Side-chain changes in a minibinder against a Streptomyces DUF7848 domain-containing protein

Target sequence: MTDANVLLRQHQRDEHGGESTGRRIFRYVPYTIVQDASAQPEYEAYCVSGEEEDCGAGSGPCQAPGEVEEWQRRHTQETRHLRYRRSFADYAVLDRRAY

Starting binder sequence: NRMTMDIKAGKFNVEVDVEIISNKRMILEFELDGMKISLDVELVSPGRLRIKREFEDGFEKAISHKNIIPEIVLKVLMRV

Predicted complex (target, then binder):
Amino acid sequence: MTDANVLLRQHQRDEHGGESTGRRIFRYVPYTIVQDASAQPEYEAYCVSGEEEDCGAGSGPCQAPGEVEEWQRRHTQETRHLRYRRSFADYAVLDRRAY
Amino acid sequence: NRMTMDIKAGKFNVEVDVEIISNKRMILEFELDGMKISLDVELVSPGRLRIKREFEDGFEKAISHKNIIPEIVLKVLMRV
């Protein structure tokens, strides 16, 4: 069974001038990508306020947007910082289609 | 190592800059509807990827393309 580990390893070998293998065959194996319903998405914010350097404080990973927003509210209350970046991470599963 | 490729996903044709960080992690950069998107894609277990997207305020707009993002990732993986 070919998985994403194999695909990434094959690319890295080609990148370093390693021998060409049967990568063409592996690249034509069909995959689908589906969201992993068993994993909760991760939300995070971090403060990018500052003139020359970002503040850099962050909420850490949260399971809901509301938790991140509460962290932002308190950080602004404490520091008067107003600029943030948000991140969203979810999980996906590569699934090999049957031939 | 870095490369650029053209990916067709849904109604979009995007030029994707790919940076391979390791045998388990890559960074993708591209533009959708005038919005620059950066993805941190990491293989966290066999066949399972974590896809992290970063935004400055306005992440609701960036999330509107959520169905296209996995398709772009898959097509990059199949071509690298």

All structures and binding outcomes described here come from computation rather than measurement.

1. What does V44I, in the binder's fourth strand, do? Prediction: Predicted affinity is about the same. Valine and isoleucine, both branched and hydrophobic, rest against target Y91, and the extra carbon finds no new partner. The starting design remains the parent, the best design so far on which each change is made.

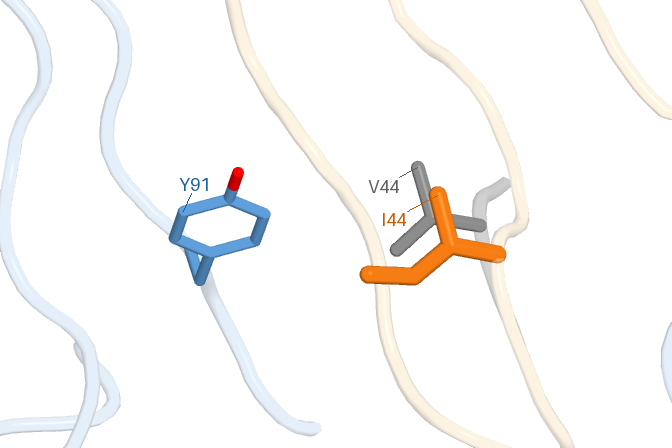
V44I beside target Y91, with the old side chain in gray, the new one in orange and the target in blue. Each close-up shows one of several predicted models, with close polar atoms joined by dashes; only those that persist from model to model count as bonds in the text.

2. What follows from A62L, in the binder's helix? Prediction: The modelled interaction gets stronger. Alanine has no lasting target contact, whereas leucine reaches target F88, probably helping to bury its ring. Binder F55 also settles against target R86 and S87, and binder E54 gains a salt bridge to target R85, although binder L77 leaves target L8. This design becomes the parent.

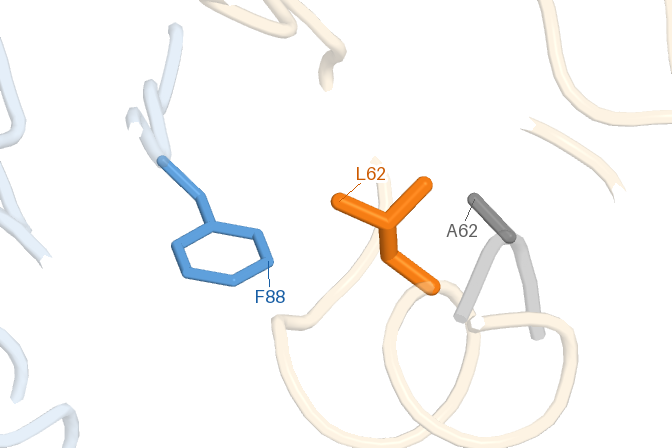
A62L shown with target F88.

3. How does R53Y, in the binder's fifth strand, fare? Prediction: Predicted affinity is far lower. Tyrosine keeps the backbone pairing and packing with target F88, but replaces the salt bridge to target D90 with a hydrogen bond and packing. The bridge from binder R50 to target E42 also disappears. A positive charge seems the better match for D90, and R53 stays.

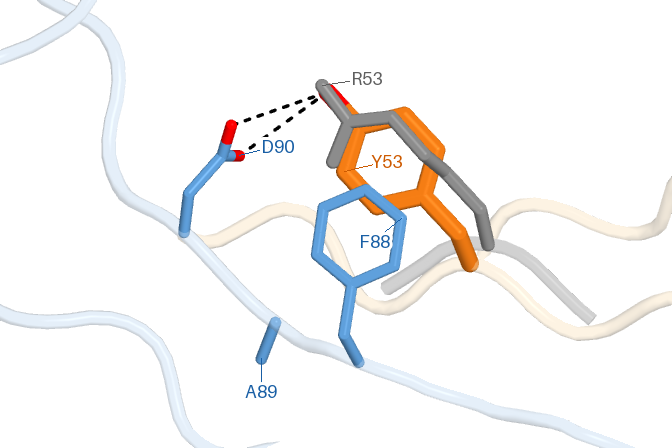
R53Y with target F88, A89 and D90.

4. Does M3L, in the binder's first strand, matter? Prediction: This design is a poorer predicted binder and is set aside. Neither side chain is in steady contact with the target. Binder E56 loses its backbone hydrogen bond to target R86, but no direct contact explains the result.

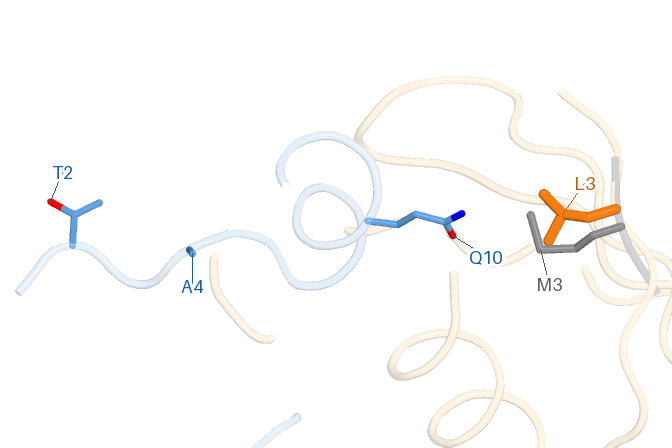
M3L with target T2, A4 and Q10.

5. What happens with K52W, in the binder's fifth strand? Prediction: The modelled interaction gets much weaker. Tryptophan lies against target S87 and A89, as lysine does, and adds a hydrogen bond to S87. However, binder E56 and D57 lose their backbone hydrogen bonds to target R86, and E56 loses its salt bridge to target R83. The bulky ring may displace that loop. K52 is retained.

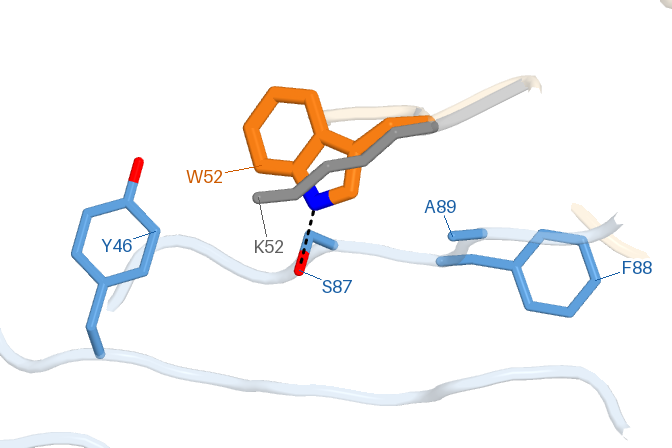
K52W among target Y46, S87, F88 and A89.

6. What about E54I, further along the same strand? Prediction: Predicted affinity is lower. Glutamate makes a hydrogen bond to target Y46 and a salt bridge to target R85, while isoleucine can only lean on R85. The bond from binder E56 to target R86 goes too. This polar site appears to prefer a carboxylate, and the parent stands.

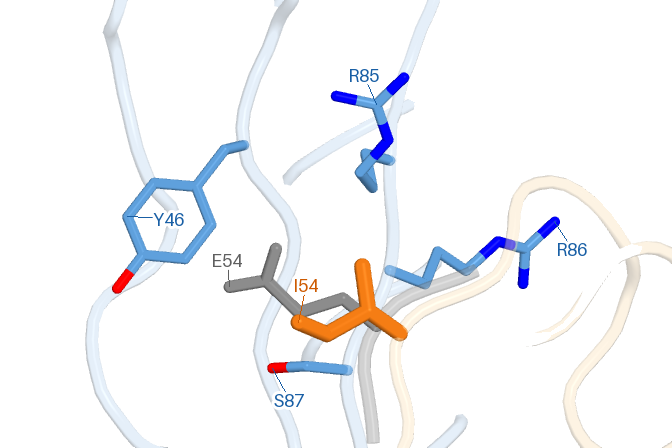
E54I with target Y46, R85, R86 and S87.

7. How do N23E, in a binder loop, and P46K, in its fourth strand, fare together? Prediction: The pair makes a far poorer predicted binder and is dropped. Binder N23 only grazes target L7, and neither new residue holds a target contact. Elsewhere, binder E56 and D57 lose their bonds to target R86, and binder L77 leaves target L7. This design cannot separate the two changes.

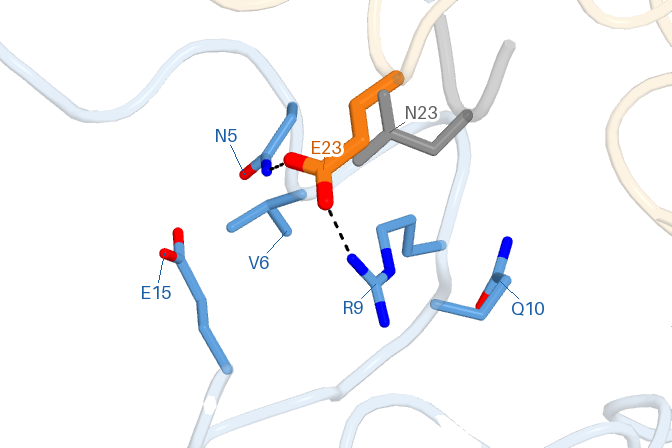
N23E with target N5, V6, R9, Q10 and E15.

8. What comes of M3G, in the binder's first strand, with E56D, in the loop after its fifth? Prediction: The modelled interaction gets weaker. Binder position 3 still has no steady partner. The shorter aspartate loses both the salt bridge to target R83 and the backbone hydrogen bond to target R86. That loss, or glycine loosening the strand, could be responsible. Neither change is kept.

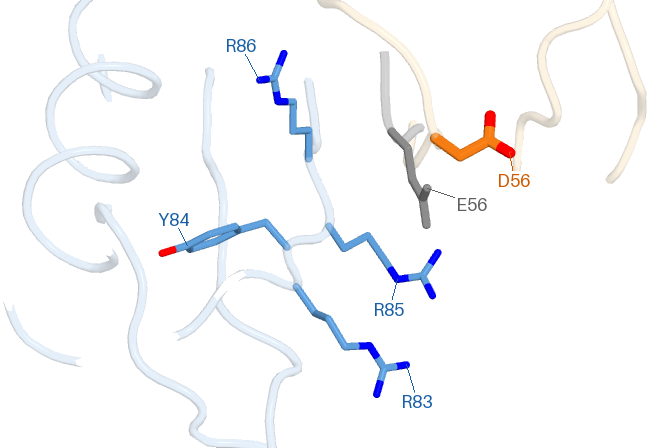
E56D with target R83, Y84, R85 and R86.

9. What does R48I, early in the binder's fifth strand, do? Prediction: Predicted affinity is lower, so R48 stays. Isoleucine preserves the packing against target Y91 but cannot form arginine's salt bridge to target D36, and binder E56 loses its bond to target R86. Hydrophobic contact alone seems insufficient here.

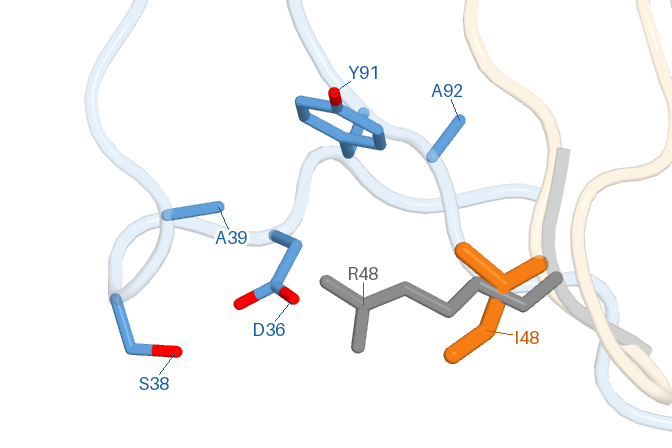
R48I with target D36, S38, A39, Y91 and A92.

10. And R50Q, on the same face of that strand? Prediction: The result is a poorer predicted binder. Glutamine still lies against target Y91 and adds a hydrogen bond to it, but the salt bridge to target E42 is gone. In this parent, the new bond apparently does not repay that loss. R50 is kept.

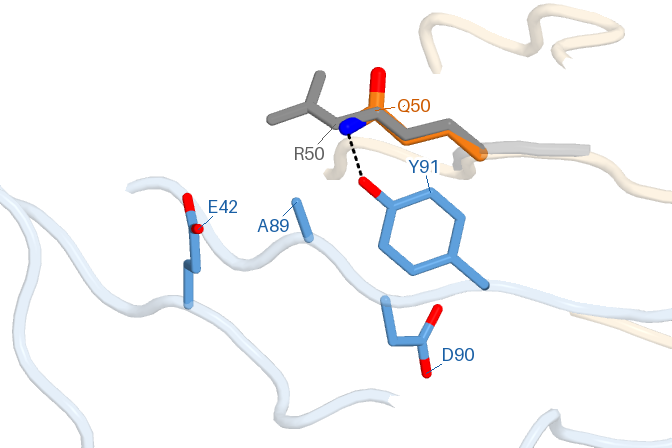
R50Q with target E42, A89, D90 and Y91.

11. How does G58P, in the loop before the binder's helix, fare? Prediction: Predicted affinity is higher. Both residues merely brush target R86, but binder F55 now also meets target F88. Proline restricts the backbone far more than glycine, so it may steady the loop and the adjoining strand. G58P joins A62L in the parent.

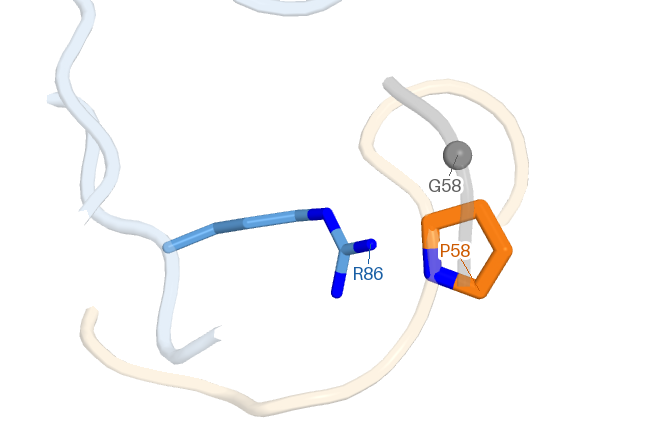
G58P beside target R86.

12. What follows from S38R, in the binder's fourth strand, together with the loop change E56L? Prediction: The modelled interaction is essentially unchanged, and the parent stands. Binder position 38 has no steady target contact either way. Leucine gives up the salt bridge to target R83, but rests on target R85 and keeps the backbone hydrogen bond to R86. The bridge may therefore be replaceable, unless S38R compensates.

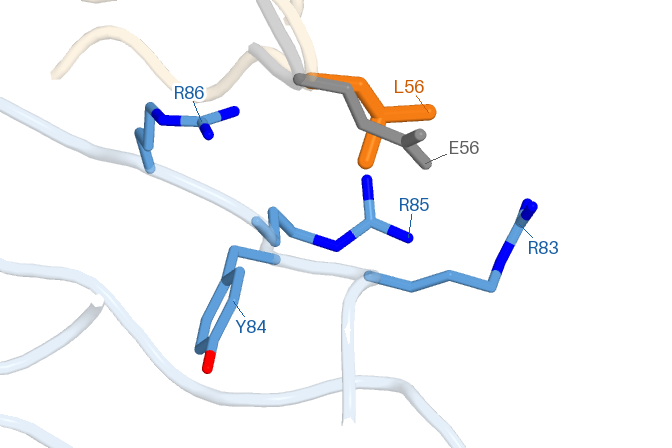
E56L with target R83, Y84, R85 and R86.

13. Does L49M, in the binder's fifth strand, matter? Prediction: Predicted affinity holds level. Methionine retains the backbone pairing with target A92 and the contact with target L94, and adds packing against target I33 and A92. Leucine probably fills this hydrophobic patch well enough already, and it stays.

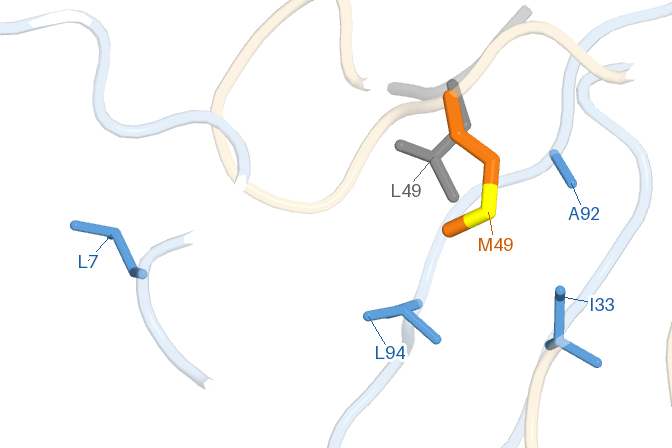
L49M with target L7, I33, A92 and L94.

14. What happens with the binder loop change N23P? Prediction: This is a comparable predicted binder, and the change is not carried forward. Asparagine skims target A4 and proline skims target N5, so there seems to be little direct contact to gain or lose.

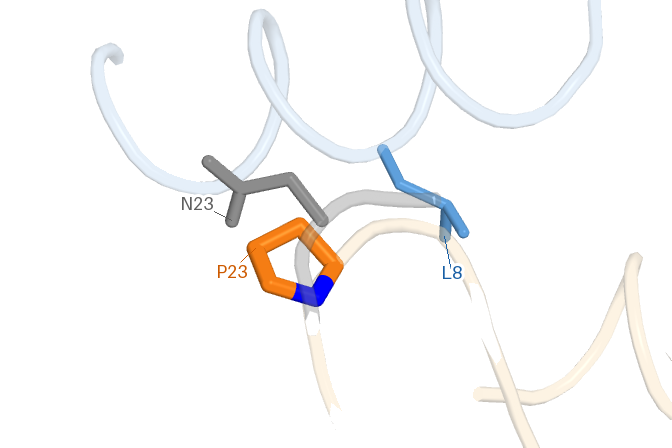
N23P shown with target L8.

15. What do I63L and P70Y, both in the binder's helix, do together? Prediction: The modelled interaction gets stronger. Leucine settles against target Y43 and F88, which isoleucine only grazes. Tyrosine keeps proline's contact with target I33, extends to target Q35 and A92, and hydrogen-bonds to target D90. Binder K66 also reaches target F88. Broader packing and the removal of a helix-disrupting proline could both help, but neither change is tested alone. Both enter the parent.

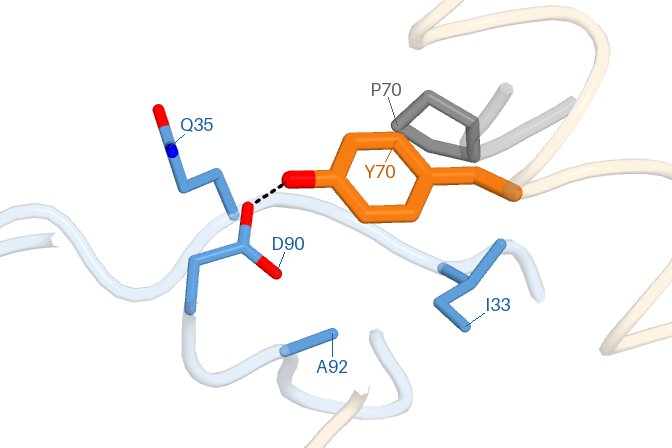
P70Y with target I33, Q35, D90 and A92.

16. How does the binder change P46K fare by itself? Prediction: Predicted affinity is about the same, so P46 stays. Proline lightly touches target L7, while lysine forms a salt bridge with target D14. Binder E54 loses its hydrogen bond to target Y46, perhaps offsetting the gain. The result suggests that N23E or the combination harms design 7, though the parents differ.

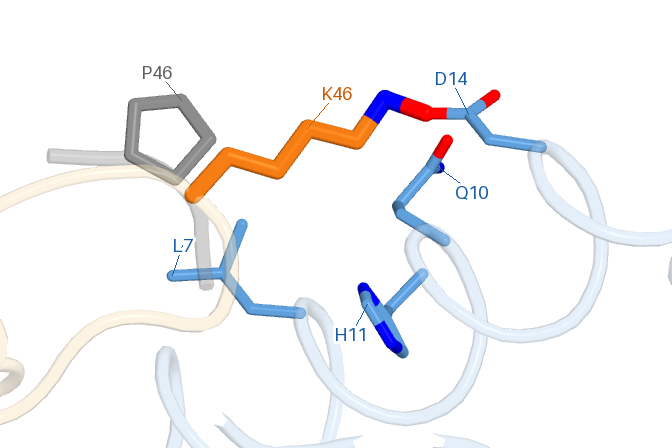
P46K with target L7, Q10, H11 and D14.

17. What comes of L49N, in the binder's fifth strand, with L62F, in its helix? Prediction: The modelled interaction stays much as it is. Asparagine keeps the backbone pairing with target A92 but leaves target L94, and phenylalanine has only a glancing contact with target F88, where leucine sits snugly. Binder F55 also leaves F88, while binder M78 gains target Y31. The contacts do not readily explain this tolerance. Neither change is kept.

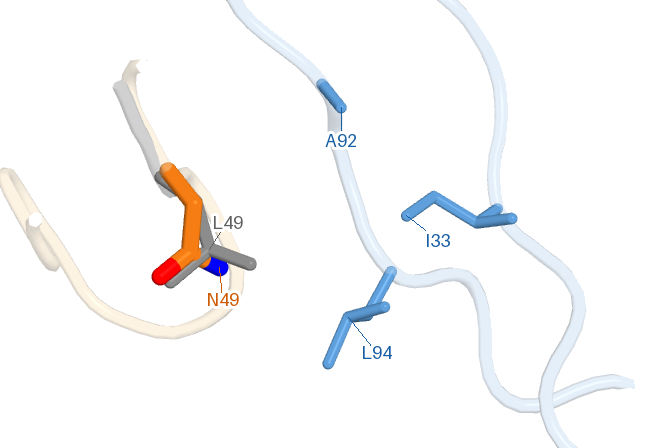
L49N with target I33, A92 and L94.

18. What does S22K, in the binder's second strand, do? Prediction: This design is an equivalent predicted binder. Neither serine nor lysine engages the target, which probably explains the indifference, although binder E54 loses its hydrogen bond to target Y46. The parent is unchanged.

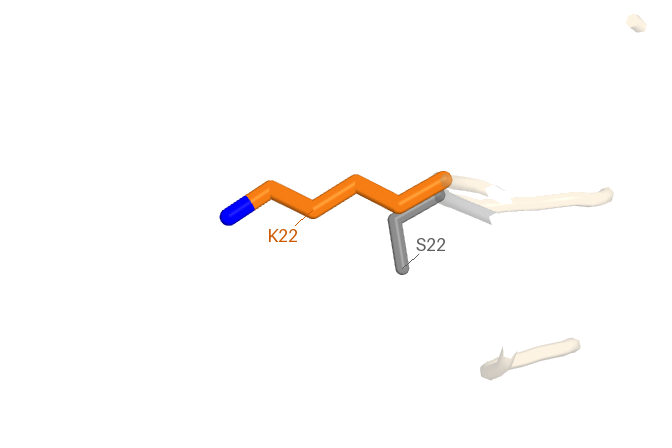
S22K, with no target residue near enough to draw.

19. How does R50Y, in the binder's fifth strand, fare? Prediction: Predicted affinity is similar, and R50 stays. Arginine lies against target Y91, and tyrosine covers both Y91 and target A89. Unlike the parent of design 10, this one has no salt bridge to target E42 to lose, which may be why removing the charge is tolerated.

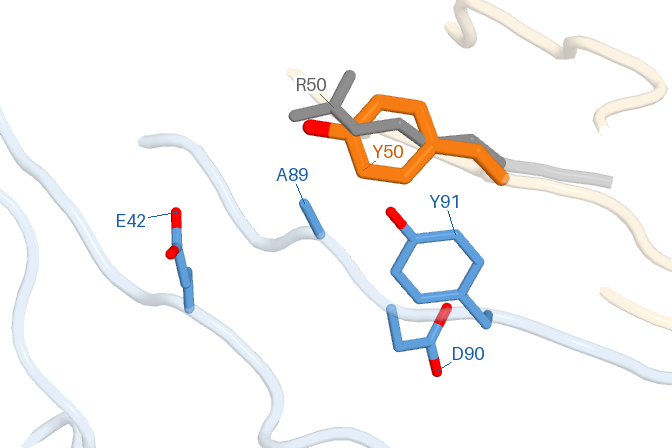
R50Y with target E42, A89, D90 and Y91.

The best overall is design 15, which carries A62L, G58P, I63L and P70Y and is a far better predicted binder than the starting design.

Its sequence: NRMTMDIKAGKFNVEVDVEIISNKRMILEFELDGMKISLDVELVSPGRLRIKREFEDPFEKLLSHKNIIYEIVLKVLMRV

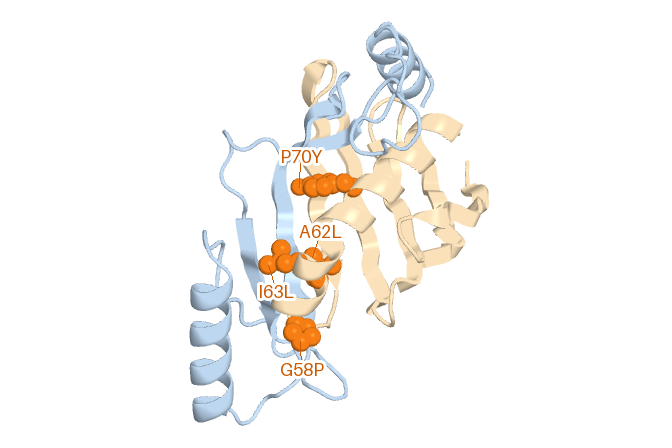
The whole final complex, with the target in pale blue, the binder in pale orange and the side chains that differ from the start as orange spheres.

For this target, the predictions favor a binder strand whose backbone, at positions 49, 51, 53 and 55, pairs with target A92, D90, F88 and R86. Along it they favor complementary charges: binder R48 for target D36, binder E54 for target Y46 and nearby R85, and especially binder R53 for target D90. Binder position 50 accepts arginine or tyrosine against target Y91, and position 49 tolerates several side chains that preserve the backbone pairing.

Beyond the strand, the predictions favor a loop with proline at 58 and backbone hydrogen bonds from positions 56 and 57 to target R86. The bond from 56 is missing in most of the poorer designs. In the binder's helix, they favor hydrophobic side chains such as leucine at 62 and 63 around target F88 and Y43, together with tyrosine at 70 reaching target I33, Q35, D90 and A92.

They disfavor replacing the charges at binder positions 48, 53 or 54 with hydrophobic or aromatic residues, and also tryptophan at 52, glutamine at 50, leucine at 3, and the pairs N23E with P46K and M3G with E56D. An added contact does not by itself ensure higher predicted affinity.